# Minibinder substitutions against an Aquincola PEP-CTERM protein

The target is a PEP-CTERM sorting domain-containing protein from Aquincola.

Target sequence: MKQYLALGAMALGLAAALPASAASFTFSFDNIDSVDEVDSENNTTLGFNLGADSFITGMRYEVDVEAFTNSWLSELTLRVGGMSGEGFDFIPVPDVTESGRRTLTGSLDLLNQGLSFRLGSDGRLGLQFYDDINDLAGADGKWHSGRLTFDYVAAPVPEPATWATLVAGLGAVGLVASRRQRRDRRPRPD

Starting binder: MTREERREARFRRIMAKAAPAREALAELGEEVRPVLVRKFPPGSSRSDDDYEFHILFVKVPRKRR

The predicted pose of the binder on its target:
């Protein structure tokens, strides 16, 4: 029962218990080449800030993808996350071992499938378009167009009024402290 | 194992795991296609062999026509 730090943590937990926000982020693109194997400097990589510690729960997609001659559709891969933490590779046409072009739509319930993951403290969702096998120079395929929608739960943030109150409170404390101590010799107006 | 051998092994695993479910759904009149998702754990973000393969089935969108 000497968990009074736990009781203090409960007070902090009340601040941390602000409502989490369900949100969606949509990214649309055209003409992204699938060039090399994972982490090649030639690949297209993108990053988006969805807020620190955001929890990714779903991904919906509408994509138009092509594997060029001598490449397979099953090699087209989108890496999601993975910079400094969890993530997954998304292979939309895993069962087609030939070249060709496909328009695909789908919805992945990452949470129910055990594929959900939390962004780090930088809040960055990373994307990398790559080809699982790069046998030849140049691009092996292309994502002609696409729309990706990520569902996520944002970490709790204070509402604007709460934010203003917190800032004002901290400012007031700091102002008083500085007037008593560091602003010391500065004359106080009467 | 070469990268080509790993690619083929992955394809075989996908096809083997997907086939019974696709066949069962087809018998019920559901058209689906597989999607492969390779989950990687925290701290293993690049060429980690700890990937978990997940085969998801996505309903083929019914054309508006």
């Amino acid at each position: 029962m000497k968990q009074y730090l736990a009781l203090g943590a409960m007070a902090l937990g009340l601040a941390a218990a602000l409502p989490a926000s369900a949100a969606s982020f949509t990214f649309s693109f055209d003409n992204i080449d699938s060039v090399d194997e994972v982490d090649s400097e030639n690949n297209t990589t993108l990053g988006f800030n969805l807020g620190a510690d955001s929890f990714i729960t779903g991904m919906r997609y509408e994509v138009d993808v092509e594997a060029f001659t001598n490449s397979w559709l099953s090699e087209l891969t989108l890496r999601v996350g993975g910079m400094s933490g969890e993530g997954f590779d998304f292979i939309p046409v895993p069962d087609v071992t030939e070249s060709g072009r496909r328009t695909l739509t789908g919805s992945l319930d990452l949470l129910n499938q055990g594929l959900s993951f939390r962004l780090g403290s930088d809040g960055r969702l990373g994307l990398q378009f790559y080809d699982d096998i790069n046998d030849l120079a140049g691009a092996d395929g292309k994502w002609h167009s696409g729309r990706l929608t990520f569902d996520y739960v944002a970490a709790p943030v204070p509402e604007p009024a709460t934010w203003a109150t917190l800032v004002a409170g901290l400012g007031a404390v700091g102002l008083v402290a500085s007037r008593r101590q560091r602003r010391d010799r500065r004359p106080r107006p009467d | 194992m070469t990268r080509e051998e790993r690619r083929e092994a992955r394809f075989r695993r996908i096809m083997a795991k997907a086939a019974p479910a696709r066949e069962a759904l087809a018998e019920l009149g559901e058209e689906v296609r597989p999607v492969l998702v390779r989950k990687f754990p925290p701290g293993s973000s690049r060429s980690d062999d700890d990937y978990e393969f997940h085969i998801l089935f996505v309903k083929v969108p019914r054309k508006r026509r």

All structures here were computed, and every effect on binding is a prediction, not a measurement.

## L36I

Binder L36, in the first strand, formed a backbone hydrogen bond with target I91 and lay against I91 and P94. Isoleucine was predicted to be neutral, so the starting design remained the current lead. I36 kept those contacts, suggesting that either hydrophobic shape suited this surface.

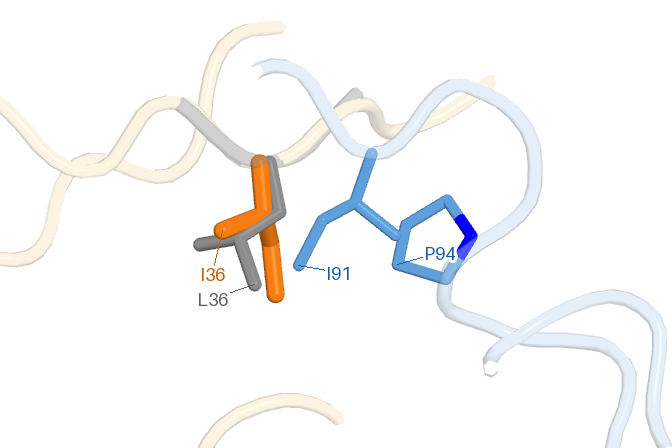
L36I beside target I91 and P94, with the old side chain gray, the new one orange and target residues blue. Dashes in these pictures mark polar contacts in a single prediction; the text counts only contacts that most of the models share.

## E8Q/R22Q/P42A/K59P

Binder R22, in the helix, formed a salt bridge with target D95, and loop residue P42 rested on target E86. E8 and K59 had no stable contacts. The variant scored above the starting design and became the current lead. A42 now met target G85, Q8 grazed target W72, and Q22 gave up the salt bridge. That bridge appeared dispensable, but no single substitution could be credited.

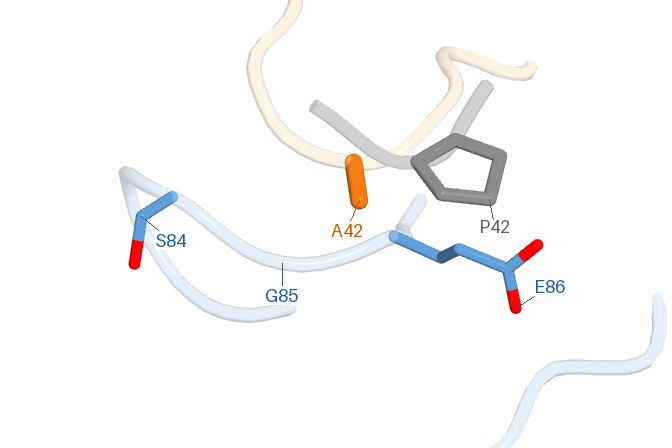
P42A with target S84, G85 and E86.

## P61S

Binder P61, in a loop, only brushed target T105. Serine was predicted to be tolerated and was not kept. It made no lasting contact, so the original one probably mattered little.

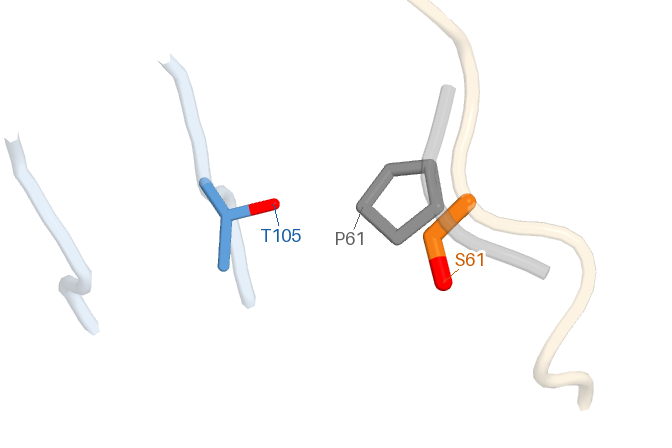
P61S near target T105.

## E4Y/Q8R/F40L/L56V

Binder E4 and Q8 grazed target W72. F40, in the first strand, covered target R79, E86, G87 and F88, while L56, in the second, met target L108 and Q113. The variant scored level with the current lead and was set aside. Y4 reached target I133, and R8 formed salt bridges with target E75 and D135. V56 kept its partners, but L40 lost E86. Gains along the helix may have offset the smaller side chain at 40.

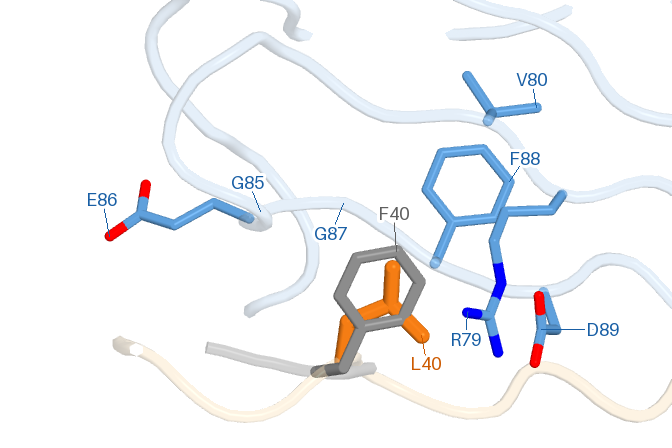
F40L with target R79 and G85 through D89.

## R33K/R38Q/P41L/V58P

Binder R38, in the first strand, formed salt bridges with target D89 and D132 and hydrogen-bonded to target Y130. R33 contacted target P92 and L104, while P41 and V58 made only glancing contacts. This set was predicted to be severely damaging and was discarded. No reliable bound model emerged. Glutamine cannot replace arginine's charge between the aspartates, which makes R38Q a plausible cause, although proline at 58 could also have disrupted the second strand.

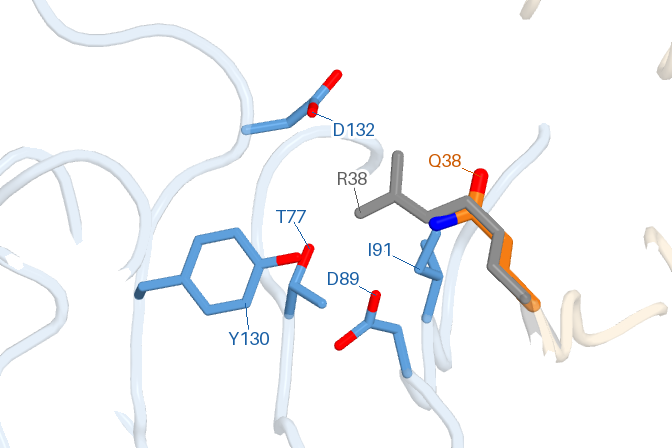
R38Q with target D89, I91, Y130 and D132.

## L36M/V37M

Binder L36 lay against target I91 and P94, and V37 against target F88 and L115. The pair was predicted to improve binding and entered the current lead. M36 preserved its contacts, while M37 reached further, adding target F90 and L108. A longer, flexible side chain probably filled this hydrophobic patch better than valine, though M37 was never tested alone.

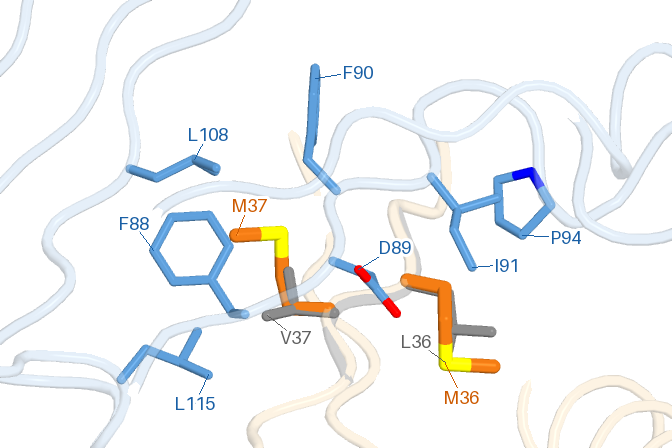
L36M and V37M with target F88, F90, I91, P94, L108 and L115.

## E4I/M15F

In the binder's helix, E4 skimmed target D132 and I133, and M15 rested on target P94 and D95. The variant scored below the current lead and was dropped. I4 settled against I133 as binder Q8 lost that contact, and F15 kept methionine's partners. These contacts did not clearly explain the decline.

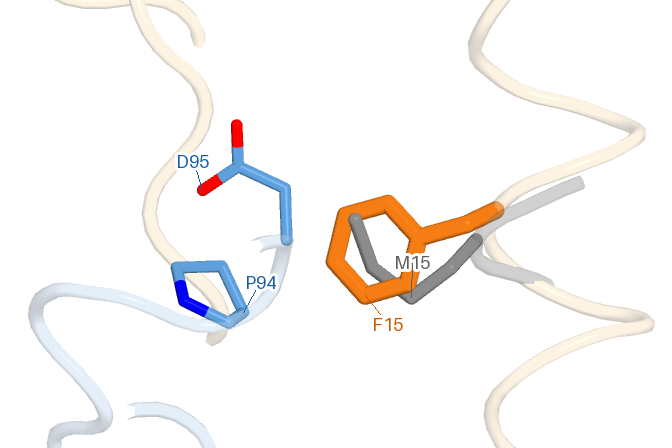
M15F beside target P94 and D95.

## Q8N/R12L/M37R/R38Q

Binder Q8 touched target I133, and R12 grazed target W72. M37 occupied the hydrophobic patch, and R38 bridged target D89 and D132. The substitutions were predicted to impair binding greatly and were rejected. The binder could not be placed with confidence. Charge had entered a nonpolar site and left an acidic one, and either change might have been costly.

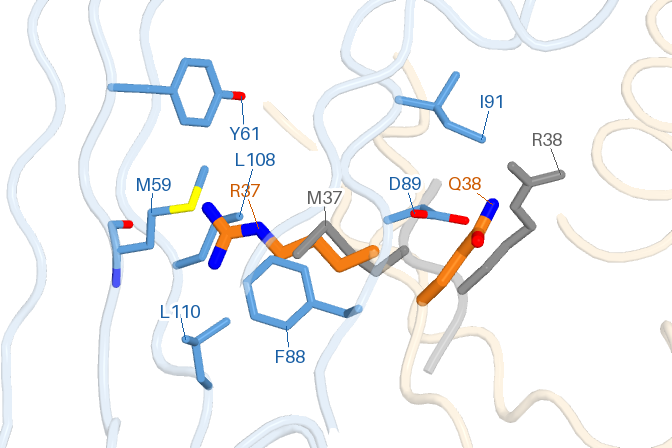
M37R and R38Q, laid onto the earlier design's pose, with target Y61, F88, D89, I91 and L108.

## M36Q/F40L/R46H/L56M

Binder M36 met target I91 and P94, F40 spanned target R79 and E86 through F88, and L56 met target L108 and Q113. Loop residue R46 had no consistent partner. The combination was predicted to be deleterious, leaving the current lead in place. Q36 and M56 retained their contacts, but L40 again lost E86, and binder F11 and M15 lost P94. Polar glutamine may have suited the nonpolar surface poorly, though its effect was not isolated.

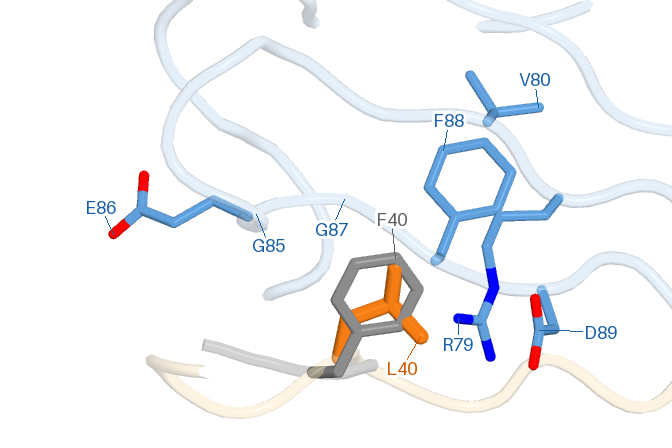
F40L against target R79, E86, G87 and F88.

## I14V

Binder I14, in the helix, made no stable target contact. Valine was predicted to be neutral and was not adopted. It too stayed clear of the target, which likely explained the indifference.

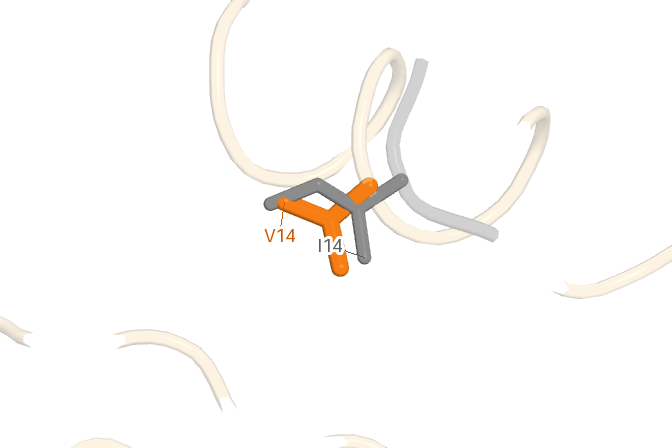
I14V, with no target residue close enough to draw.

## R7M/P34H/M37Y/V58H

Binder R7 formed a salt bridge with target D132, P34 rested on target P94 and D95, and M37 filled the hydrophobic patch. V58 lightly touched the target around Y61 and G106. The variant scored far below the current lead and was discarded. Without a dependable bound model, the cause remained uncertain. Rigid, bulky tyrosine may not have fitted where methionine did, and R7M also removed a charge that complemented the target.

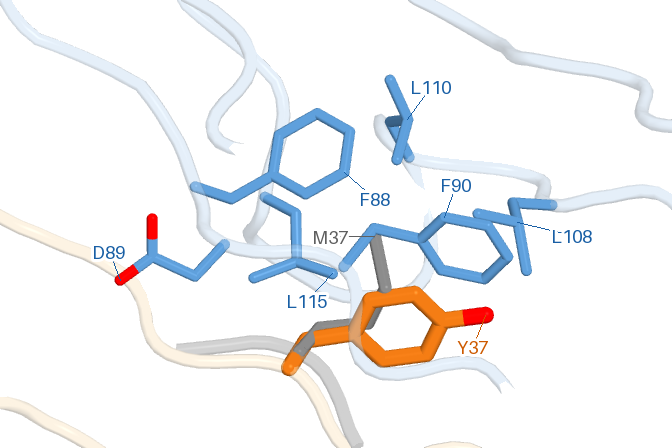
M37Y with target F88, F90, L108 and L115.

## P34G/F40L

Binder P34 sat against target P94 and D95, and F40 against target R79 and E86 through F88. Predicted to be damaging, the pair was not kept. G34 only brushed target P92 and P94, and L40 once more lost E86. Since F40L had been tolerated in one combination, losing proline's surface and rigidity may have contributed.

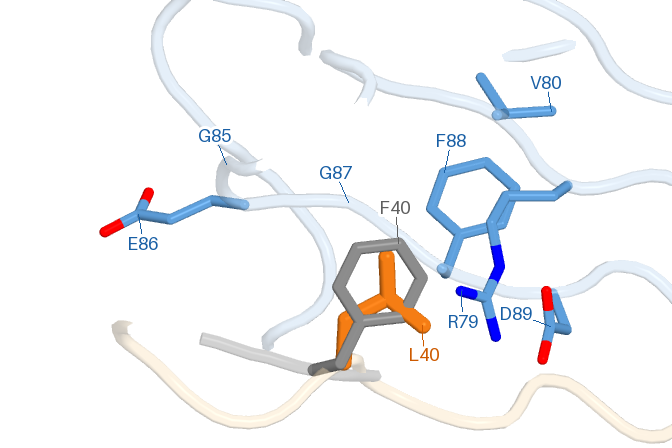
F40L alongside target R79 and G85 through D89.

## K39I/F40G

Binder K39 hydrogen-bonded to the backbone of target G114 and S116 and lay against target L115. Besides its side-chain contacts, F40 formed a backbone hydrogen bond with target G87. The variant was predicted to impair binding and was dropped. I39 retained only L115, and G40 lost all stable contact. Removing both the ring and lysine's hydrogen bonds probably loosened this end of the strand.

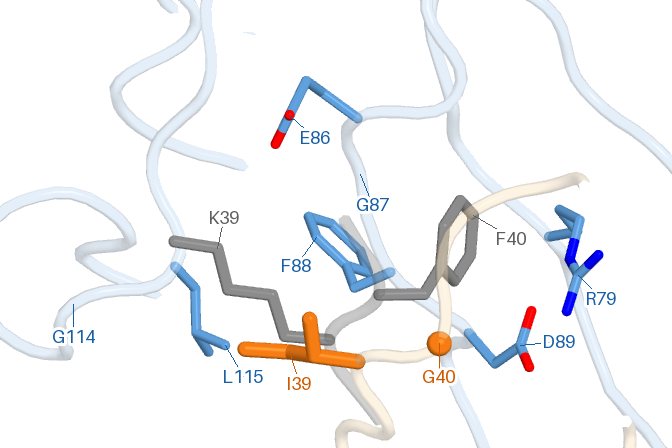
K39I and F40G with target R79, E86 through D89, G114 and L115.

## R46D

Binder R46 had no persistent target contact. Reversing its charge was predicted to be tolerated, and the current lead stood. D46 found no partner either, suggesting that this loop position contributed little.

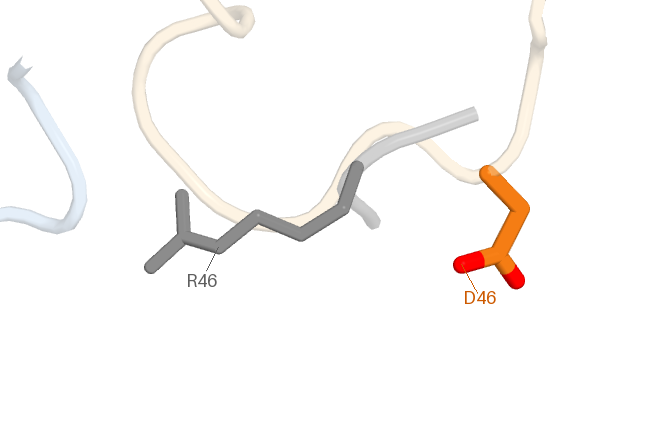
R46D, with the old binder laid onto the new pose and no target residue close enough to draw.

## Y51W

Binder Y51, in a loop, hydrogen-bonded to target R79. Tryptophan was predicted to be beneficial and was carried forward. W51 only grazed target R79 and D89, but the backbone of binder S45 gained a hydrogen bond to R79. The larger ring may have helped indirectly by repositioning the loop.

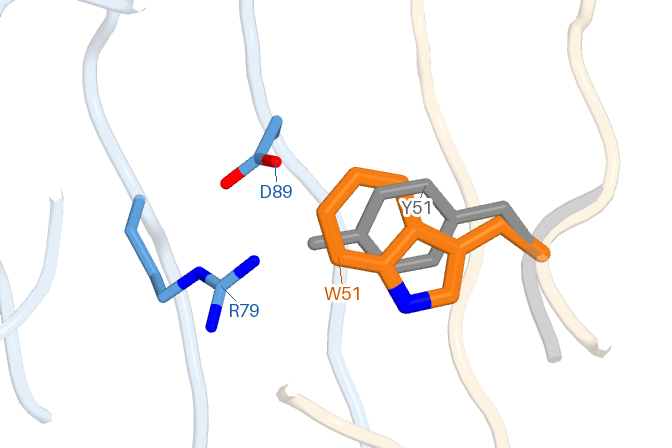
Y51W near target R79 and D89.

## The final design

The best design overall carried E8Q/R22Q/L36M/V37M/P42A/Y51W/K59P. It scored far above the start, with a confidently predicted interface.

Final binder: MTREERRQARFRRIMAKAAPAQEALAELGEEVRPVMMRKFPAGSSRSDDDWEFHILFVPVPRKRR

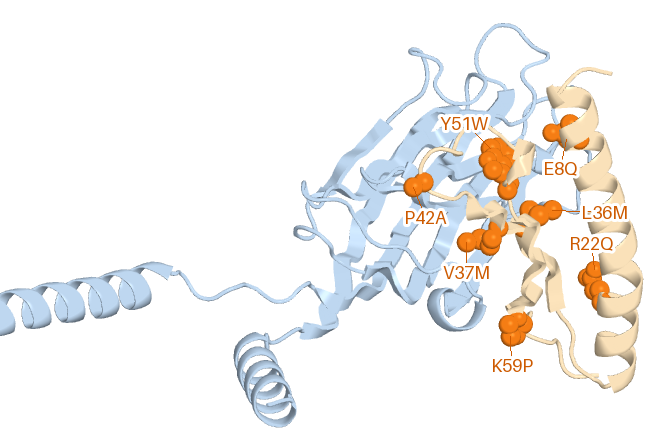
The final complex, with the target pale blue, the binder pale orange and side chains that differ from the start as orange spheres.

## What this target wants from a binder

The predictions favor a binder strand whose residues 36, 38 and 40 pair through their backbones with target I91, D89 and G87. Along it, they favor proline at 34, a hydrophobic residue at 36, and flexible methionine at 37 for target F88, F90, L108 and L115. Arginine at 38 complements target D89 and D132, lysine at 39 combines polar bonds with contact to target L115, and phenylalanine at 40 covers more surface than leucine.

Around the strand, the favored design keeps binder R7 near target D132, F11 and M15 against target P94, and L56 against target L108, with tryptophan at 51. Binder positions 14, 46 and 61 appear permissive.

The predictions argue against arginine or tyrosine at 37, removing the charge at 38, and glycine at 34 or 40. Each warning comes from combined substitutions, so the individual costs remain inferred.